# Mutations in a minibinder against a bacterial cell division protein

Target, a bacterial cell division protein or one domain of it: MPRLQLEMEIDAPPEACFTLLRDPRLHKETVAIHEGEFALGQRVRFESRTFGIRQVLVVEVMEFDPPHRLTDTMISGTFREFHHTHEFTEHNGGTLMRDLVVWRSPLGPLGRLVDGLFLKRKLTMLITGRNLRLKALAESAV

Starting binder, 85 residues: HRFRRFSRRDRRERIRELRVLAKELVMRADASLFPGNSEDGRIRAIRYYQENRPAFEALFNAIDNMSLDELIAFIKLLRIIIYMN

Backbone model:
């Protein structure tokens, strides 16, 4: 099962970083709707419409251990499985942020080709960009 | 008879159109790995295609053998990849 792990050091405490996970300034997606409180079971709905095709992705918070750990899991969408775990650990007076993404694409062996050619790289780009925005917001709030 | 107009030719033509779109989206997915309008971005996308040519050719061959439902699923997956920003 394909996986991706990223790390980033942030000069802010874990609680500040964790609360930013749902800050609207973090997202570049055009339509991201948060349903429920920031807690276990919260859902986030992503909707896109391109060339007459509508795609809807829904994730749900399946692990919630503030300020250290949160897991978003896809409950509806294009993937067979998609799990994104965020970890925040005290480190050198600030935070070490880790992201672990584990997923399974549709279409069997073809989906595995798409994982290797495109998805791992695209997810790295997306999450790194989000993490840089989180870092900027957390460090500016000092 | 007119009201039963969906022919096998119409279905084949639609599949053919979706195959063309799917192949275009594969190349757009490649380009999306190297954002920006710079000459460097275009060169890197071409190089990536060349370095991974067997995998790209496998995708193109698979597209030619997909059912309509598989094509739609594959196009949806490619669009997520392209527009993931």
């Amino acid at each position: 099962m394909p996986r991706l792990q990223l790390e980033m050091e942030i000069d802010a405490p874990p609680e500040a970083c964790f609360t930013l996970l749902r800050d609207p300034r973090l997202h570049k997606e055009t339509v991201a709707i948060h349903e429920g409180e920031f807690a276990l079971g919260q859902r986030v709905r992503f909707e896109s419409r391109t060339f007459g095709i509508r795609q809807v992705l829904v994730v749900e918070v399946m692990e919630f251990d503030p300020p250290h750990r949160l897991t978003d899991t896809m409950i509806s969408g294009t993937f067979r499985e998609f799990h994104h775990t965020h970890e925040f650990t005290e480190h050198n007076g600030g935070t070490l942020m880790r992201d672990l993404v584990v997923w399974r694409s549709p279409l069997g062996p073809l989906g595995r080709l798409v994982d290797g050619l495109f998805l791992k790289r695209k997810l790295t780009m997306l999450i790194t960009g989000r993490n840089l925005r989180l870092k900027a917001l957390a460090e500016s709030a000092v | 008879h007119r009201f039963r107009r969906f022919s096998r030719r119409d279905r084949r033509e639609r599949i053919r159109e979706l195959r063309v779109l799917a192949k275009e989206l594969v190349m757009r997915a490649d380009a999306s790995l190297f954002p920006g309008n710079s000459e460097d971005g275009r060169i890197r996308a071409i190089r990536y295609y060349q370095e991974n040519r067997p995998a790209f050719e496998a995708l193109f061959n698979a597209i030619d053998n997909m059912s309509l439902d598989e094509l739609i699923a594959f196009i949806k997956l490619l669009r997520i990849i392209i527009y993931m920003n």

The site on the target comprised a largely hydrophobic helical stretch from L110 to L126, with R121 and K122 as charged members, and neighboring strands and loops that included F51, I53, Q55, T78, F79 and L107. The binder met it with three helices. All structures and effects came from comparing computer predictions, and none was measured.

Each design was made from, and compared with, the current lead, initially the starting binder. Residues belong to the binder unless assigned to the target.

## V26A

V26, in helix 1, rested against target F118. Assessment of V26A suggested unchanged binding, and the lead was retained. Alanine only grazed the ring, but L78 gained contact with it, possibly compensating.

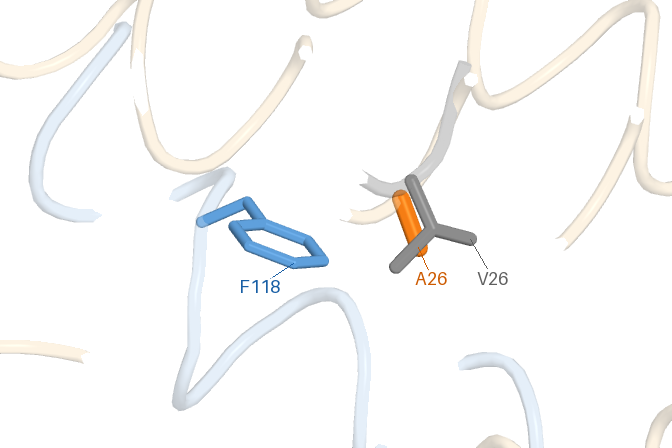
V26A beside target F118, with the old side chain gray, the new one orange and target residues blue. Each close-up shows one of several predicted models, with close polar atoms joined by dashes; the text goes by what most predictions agree on, which may be fewer bonds.

## A58V and F74E

A58, in helix 2, lay at the edge of target L113, while F74, in helix 3, packed against target L107 and V114. The two mutations were expected to weaken the complex greatly and were dropped. No reliable binding arrangement emerged. Placing a carboxylate against hydrophobic residues was a plausible cause, although A58V was not tested separately.

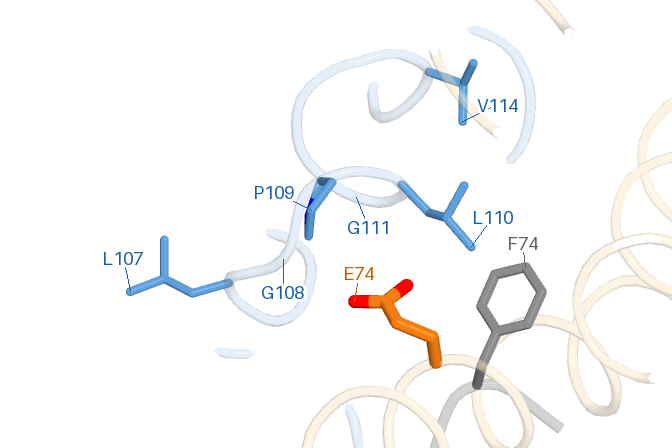
F74E with target L107, L110 and V114.

## D30E and Y48E

D30, in helix 1, made marginal contact with target F118. Y48, in helix 2, packed against target L117 and R121 and hydrogen-bonded to R121 and the L117 backbone. Against the current lead, predicted binding was far worse, and the pair was discarded.

E30 reached target F118 and formed a salt bridge with target R121. However, E48 held no stable contact, and N52 and A55 lost target L117. The new ion pair apparently could not replace the aromatic packing.

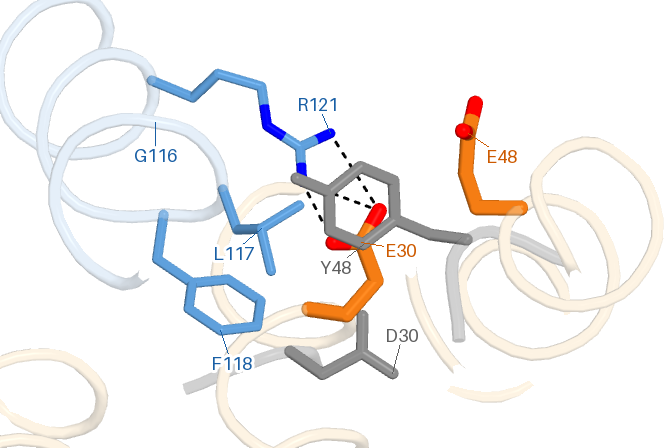
Y48E and D30E near target L117, F118 and R121.

## K76A

K76, in helix 3, had no persistent target contact. In predicted binding, K76A was neither a gain nor a loss, so lysine stayed. Alanine made no lasting contact either, consistent with a side chain that contributed little.

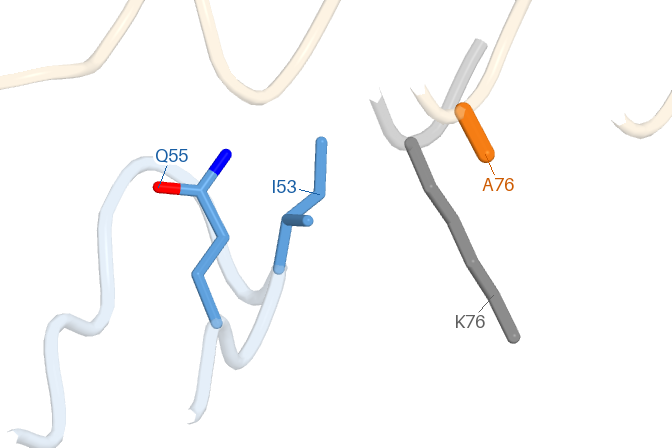
K76A near target I53 and Q55.

## Y48F

Y48F removed the hydroxyl from the ring lying against target L117 and R121. The modelled complex suggested better binding, and this design became the current lead.

F48 kept both packing contacts without the hydrogen bonds, and L77 gained target F79. The ring therefore seemed to matter more than the hydroxyl. A partly buried polar group must shed water, a cost that its hydrogen bonds do not always repay.

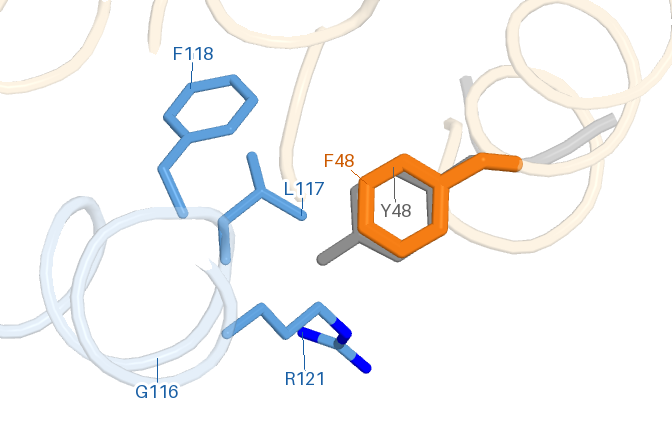
Y48F with target L117 and R121.

## L33W and F48I

L33, in helix 1, packed against target R121 and K122, and F48 against target L117 and R121. These mutations were expected to leave a much weaker complex and were not kept.

W33 added target F118, but I48 lost target L117 and scarcely reached R121. P35 also lost target M125. A branched aliphatic group probably lacked the ring's reach, though the bulky tryptophan may have contributed.

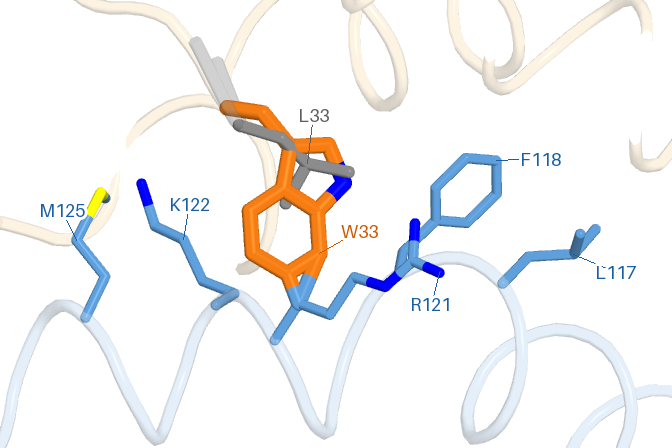
L33W with target F118, R121 and K122.

## F56H

F56, in helix 2, bridged target L117 and F118. Histidine was predicted to bind worse than the current lead, which was retained. H56 kept target L117 but lost F118, suggesting that a smaller, more polar ring covered this hydrophobic patch poorly.

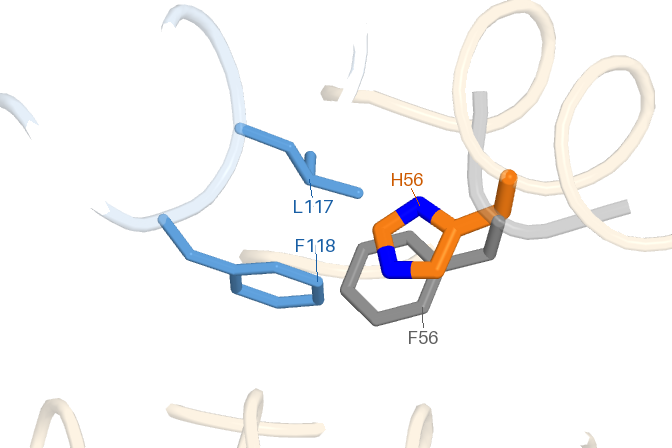
F56H with target L117 and F118.

## F74M and I80T

Both positions lay in helix 3, where F74 contacted target L107, L110 and V114, and I80 contacted target Q55, T78 and F79. In terms of predicted binding, the pair was an improvement, and it became the current lead.

M74 retained target L107 and V114. T80 still packed against target T78 and F79 and added hydrogen bonds to target Q55 and T78. L59 gained target V114, and L78 gained target F118. Flexible methionine may have let the helices settle differently, and threonine suited its polar neighbors, but the design did not separate these effects.

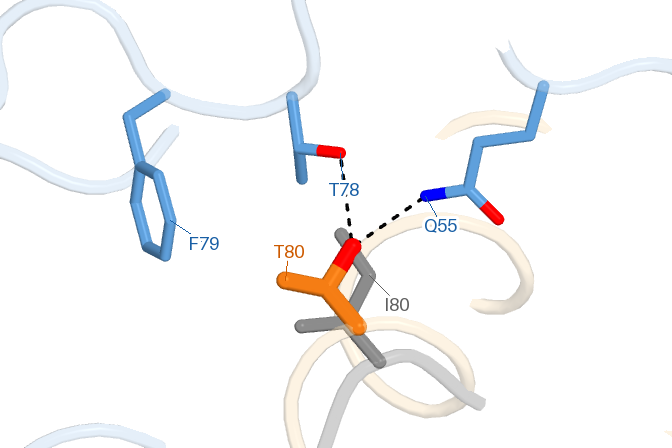
I80T with target Q55, T78 and F79.

## L21G and A55K

L21, in helix 1, packed against target F51, and A55, in helix 2, against target L117. Modelling of L21G with A55K indicated better binding, and both entered the current lead.

K55 spanned target L113 and L117, presumably through the hydrocarbon part of its side chain. G21 hardly touched target F51, but L25 and I75 now packed against that ring, and L18 reached target I53. Removing the leucine may have made room for this arrangement, although neither mutation could be credited alone.

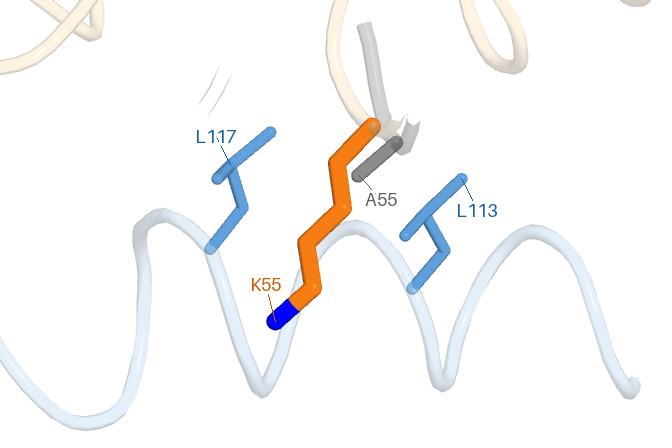
A55K with target L113 and L117.

## T80I

T80I restored isoleucine where threonine hydrogen-bonded to target Q55 and T78. It was expected to leave the strength of the complex unchanged, and T80 stayed.

I80 packed against target Q55, L57, T78 and F79, apparently trading hydrogen bonds for a similar return in packing. This hinted that F74M had supplied the earlier gain, though the background had since changed.

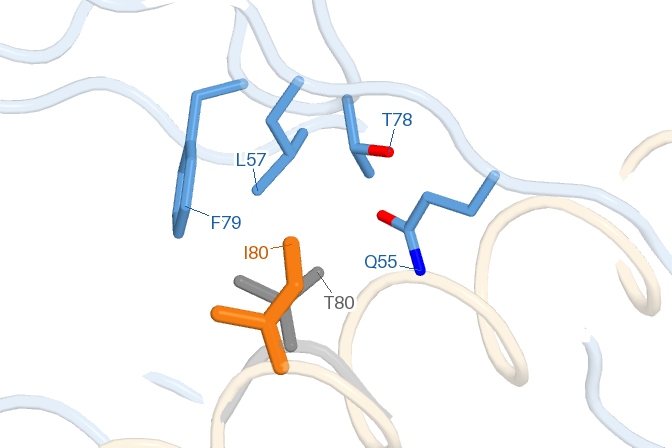
T80I with target Q55, L57, T78 and F79.

## G21F and F56W

G21 lay just within reach of target F51, and F56 contacted target L117 and F118. The computed comparison placed this design below the current lead, and it was dropped.

F21 packed against target T50 and F51, while L25 and I75 lost that phenylalanine and L18 lost target I53. W56 kept target F118 but lost L117. Either larger ring may have disturbed an existing fit.

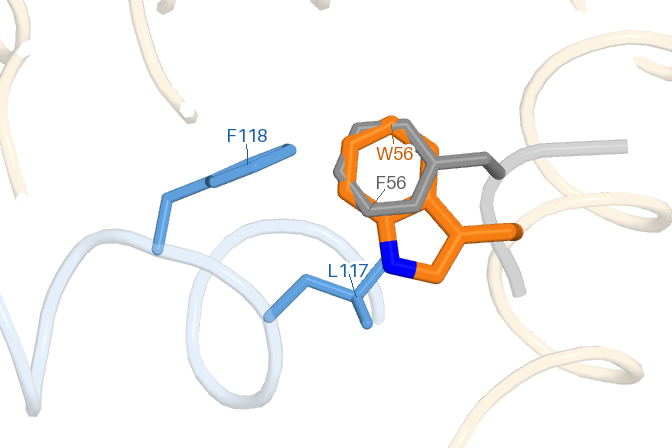
F56W with target L117 and F118.

## V26A and K76R

V26 contacted target F118. By this stage K76 packed against target I53 and Q55 and hydrogen-bonded to Q55 through its own backbone. The pair brought neither gain nor loss in predicted binding and was not adopted.

A26 still reached target F118. R76 preserved the lysine's contacts and added a hydrogen bond to the target R54 backbone, with no evident net benefit.

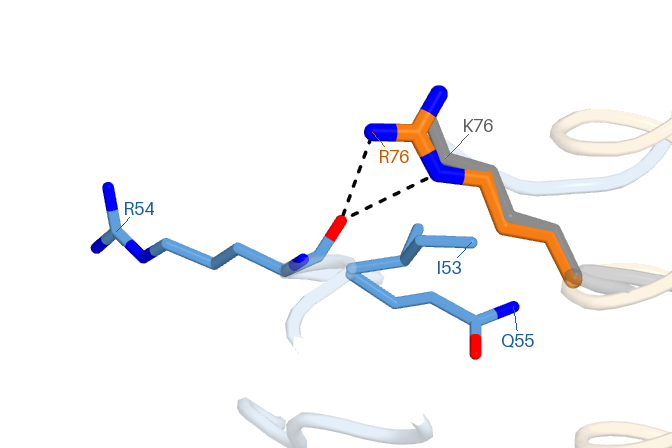
K76R with target I53, R54 and Q55.

## L33M and L77Q

L33 lay against target R121 and K122. L77, in helix 3, sat among target T78, F79, S105, P106 and V114. The prediction for the two mutations suggested poorer binding, so the lead stood.

M33 exchanged target K122 for F118. Q77 hydrogen-bonded to target D115 and the G111 backbone but lost target T78, F79 and S105. An amide was probably a poor substitute in this largely nonpolar pocket, although L33M may have shared the cost.

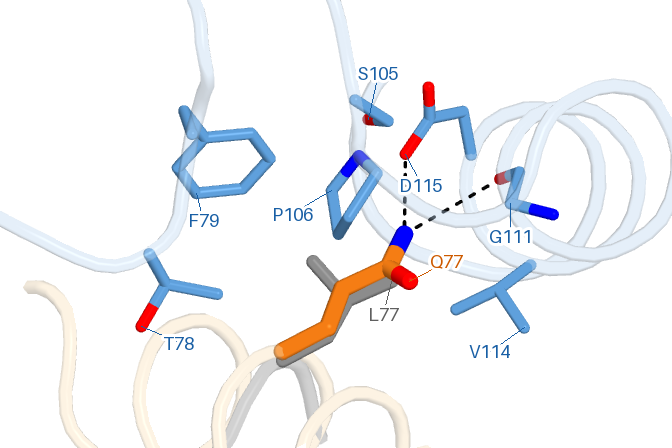
L77Q with target P106, G111, V114 and D115.

## A29V and K55E

A29, in helix 1, touched target F118, and K55 lay across target L113 and L117. The complex was expected to be about as strong as before, and neither mutation was carried forward.

Both new residues kept those contacts. Tolerance of the charge reversal suggested that position 55 packed through its carbon chain, with the terminal charge mattering little.

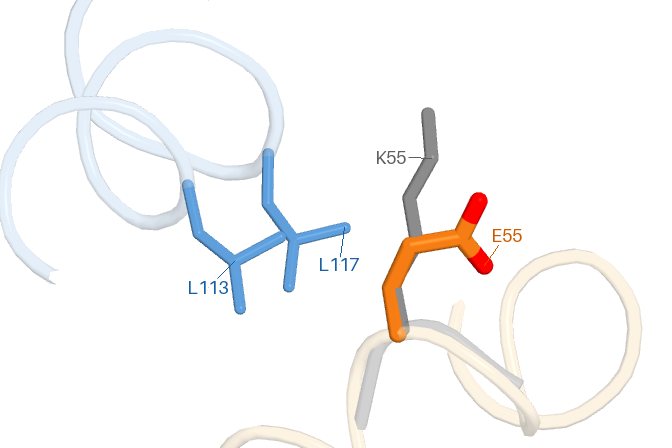
K55E with target L113 and L117.

## L59R and L77F

L59, in helix 2, packed against target L113 and V114, and L77 occupied the pocket bordered by target F79, P106 and V114. Relative to the current lead, computed binding was far worse, and the design was discarded.

R59 lost target V114 and reached L117 and F118, while F77 added target L119. V26 and A29 both lost target F118. A charge on the hydrophobic face, an oversized ring in the pocket, or both may have displaced helix 1.

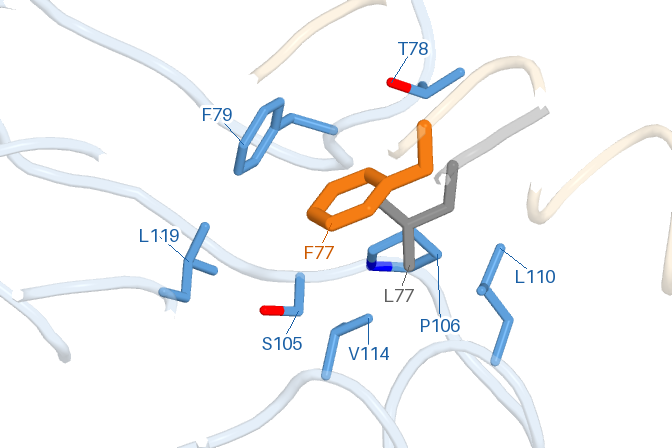
L77F with target F79, P106, V114 and L119.

## L59F and I81F

L59 contacted target L113 and V114. I81, in helix 3, packed against target F118, L119 and K122, with its backbone hydrogen-bonded to K122. In predicted binding, the pair was a large step backward and was not kept.

F81 preserved the isoleucine's contacts, and F59 added target L117 and F118, while L77 lost target S105 and L78 lost target F118. These changes did not explain so large a drop, though crowding by the two rings was possible.

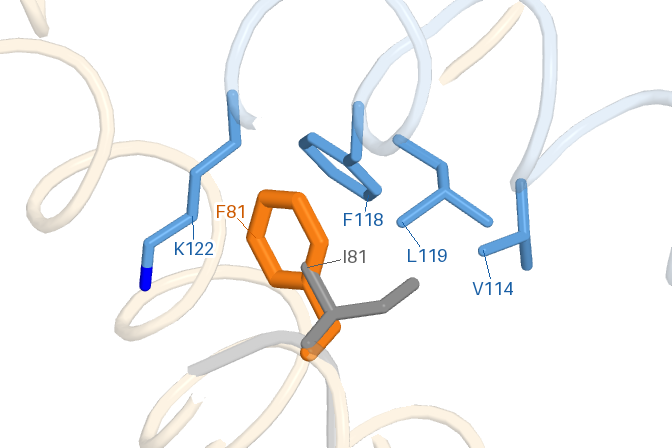
I81F with target F118, L119 and K122.

## K76M

K76M removed the charge from the side chain lying against target I53 and Q55. Evaluation of the model suggested unchanged binding, and lysine was retained. Methionine reproduced both the packing and the backbone hydrogen bond, so the charge appeared dispensable.

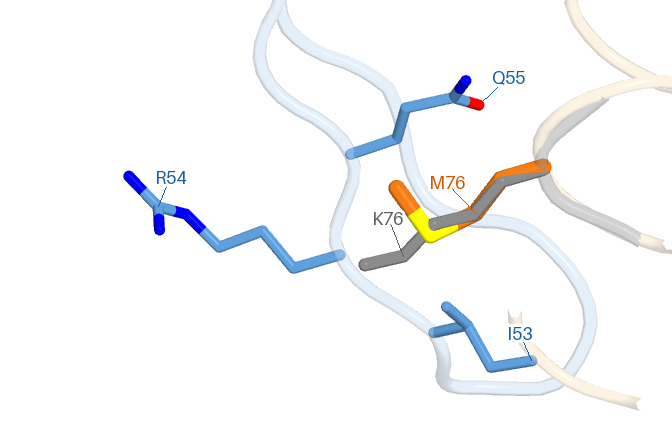
K76M with target I53 and Q55.

## R14G and A73V

R14, in helix 1, brushed target F51 and I53, and A73, in helix 3, contacted target L107. The mutations were expected to leave binding much as it was, and the lead stood.

G14 had no lasting contact. V73 added target P106, while L77 lost target T78 and S105 and L18 lost target I53. Small gains and losses may have cancelled.

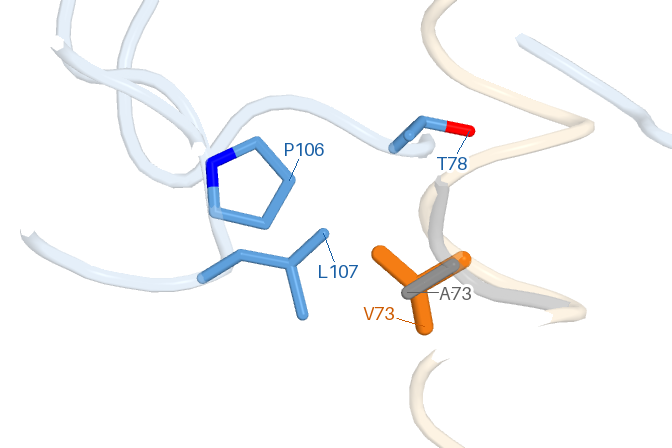
A73V with target P106 and L107.

## L18Y and L25I

In helix 1, L18 packed against target I53 and L25 against target F51. Predicted binding fell below that of the current lead, and the pair was dropped. Both replacements kept their partners, so the contacts offered no clear explanation.

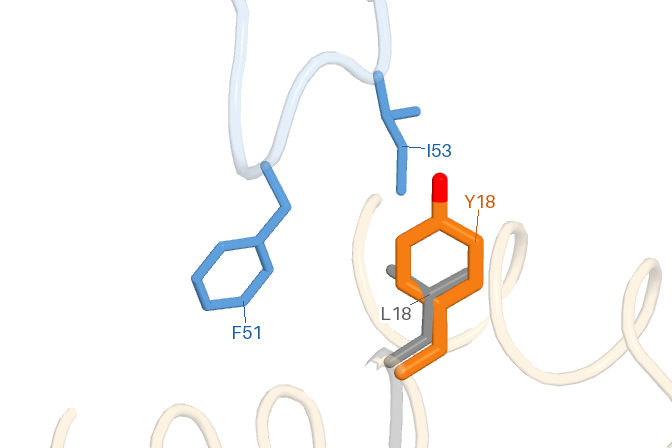
L18Y near target F51 and I53.

## Final design

The best design carried L21G, Y48F, A55K, F74M and I80T. It was predicted to bind far better than the starting binder, with a confidently modelled interface.

Final sequence: HRFRRFSRRDRRERIRELRVGAKELVMRADASLFPGNSEDGRIRAIRFYQENRPKFEALFNAIDNMSLDELIAMIKLLRTIIYMN

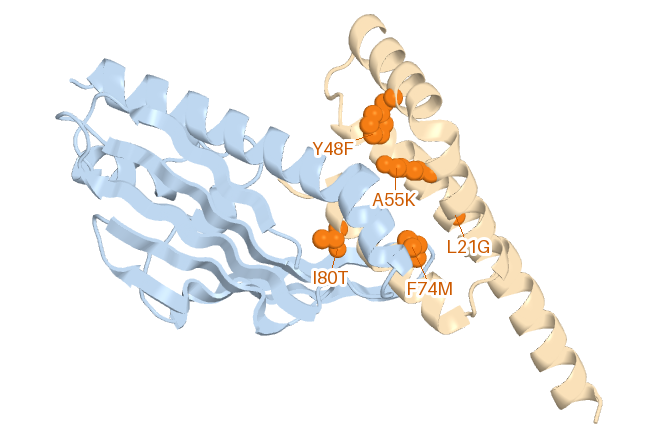
The final complex, with the target pale blue, the binder pale orange and side chains that differ from the start shown as orange spheres.

## What the target favors in a binder

The predictions favored close hydrophobic coverage of the target's helical stretch. Phenylalanine was preferred at binder position 48, against target L117 and R121, and at 56, across target L117 and F118. They also favored medium-sized nonpolar residues at L59, M74, L77 and I81, which together covered target L107, L113, V114, F118, L119 and the pocket beside F79. Evidence for these four came only from paired mutations.

At the edges, the predictions favored G21 together with K55, leaving L25 and I75 against target F51 and L18 against target I53. Position 55 accepted a long side chain of either charge, 80 accepted threonine or isoleucine, and 26, 29 and 73 accepted alanine or valine. Position 76 tolerated every replacement tried.

The predictions argued against designs with a charge at 48, 59 or 74, a polar side chain at 56 or 77, loss of the ring at 48, or larger rings at 56, 59, 77 or 81. Added hydrogen bonds and salt bridges did not rescue designs that gave up hydrophobic packing.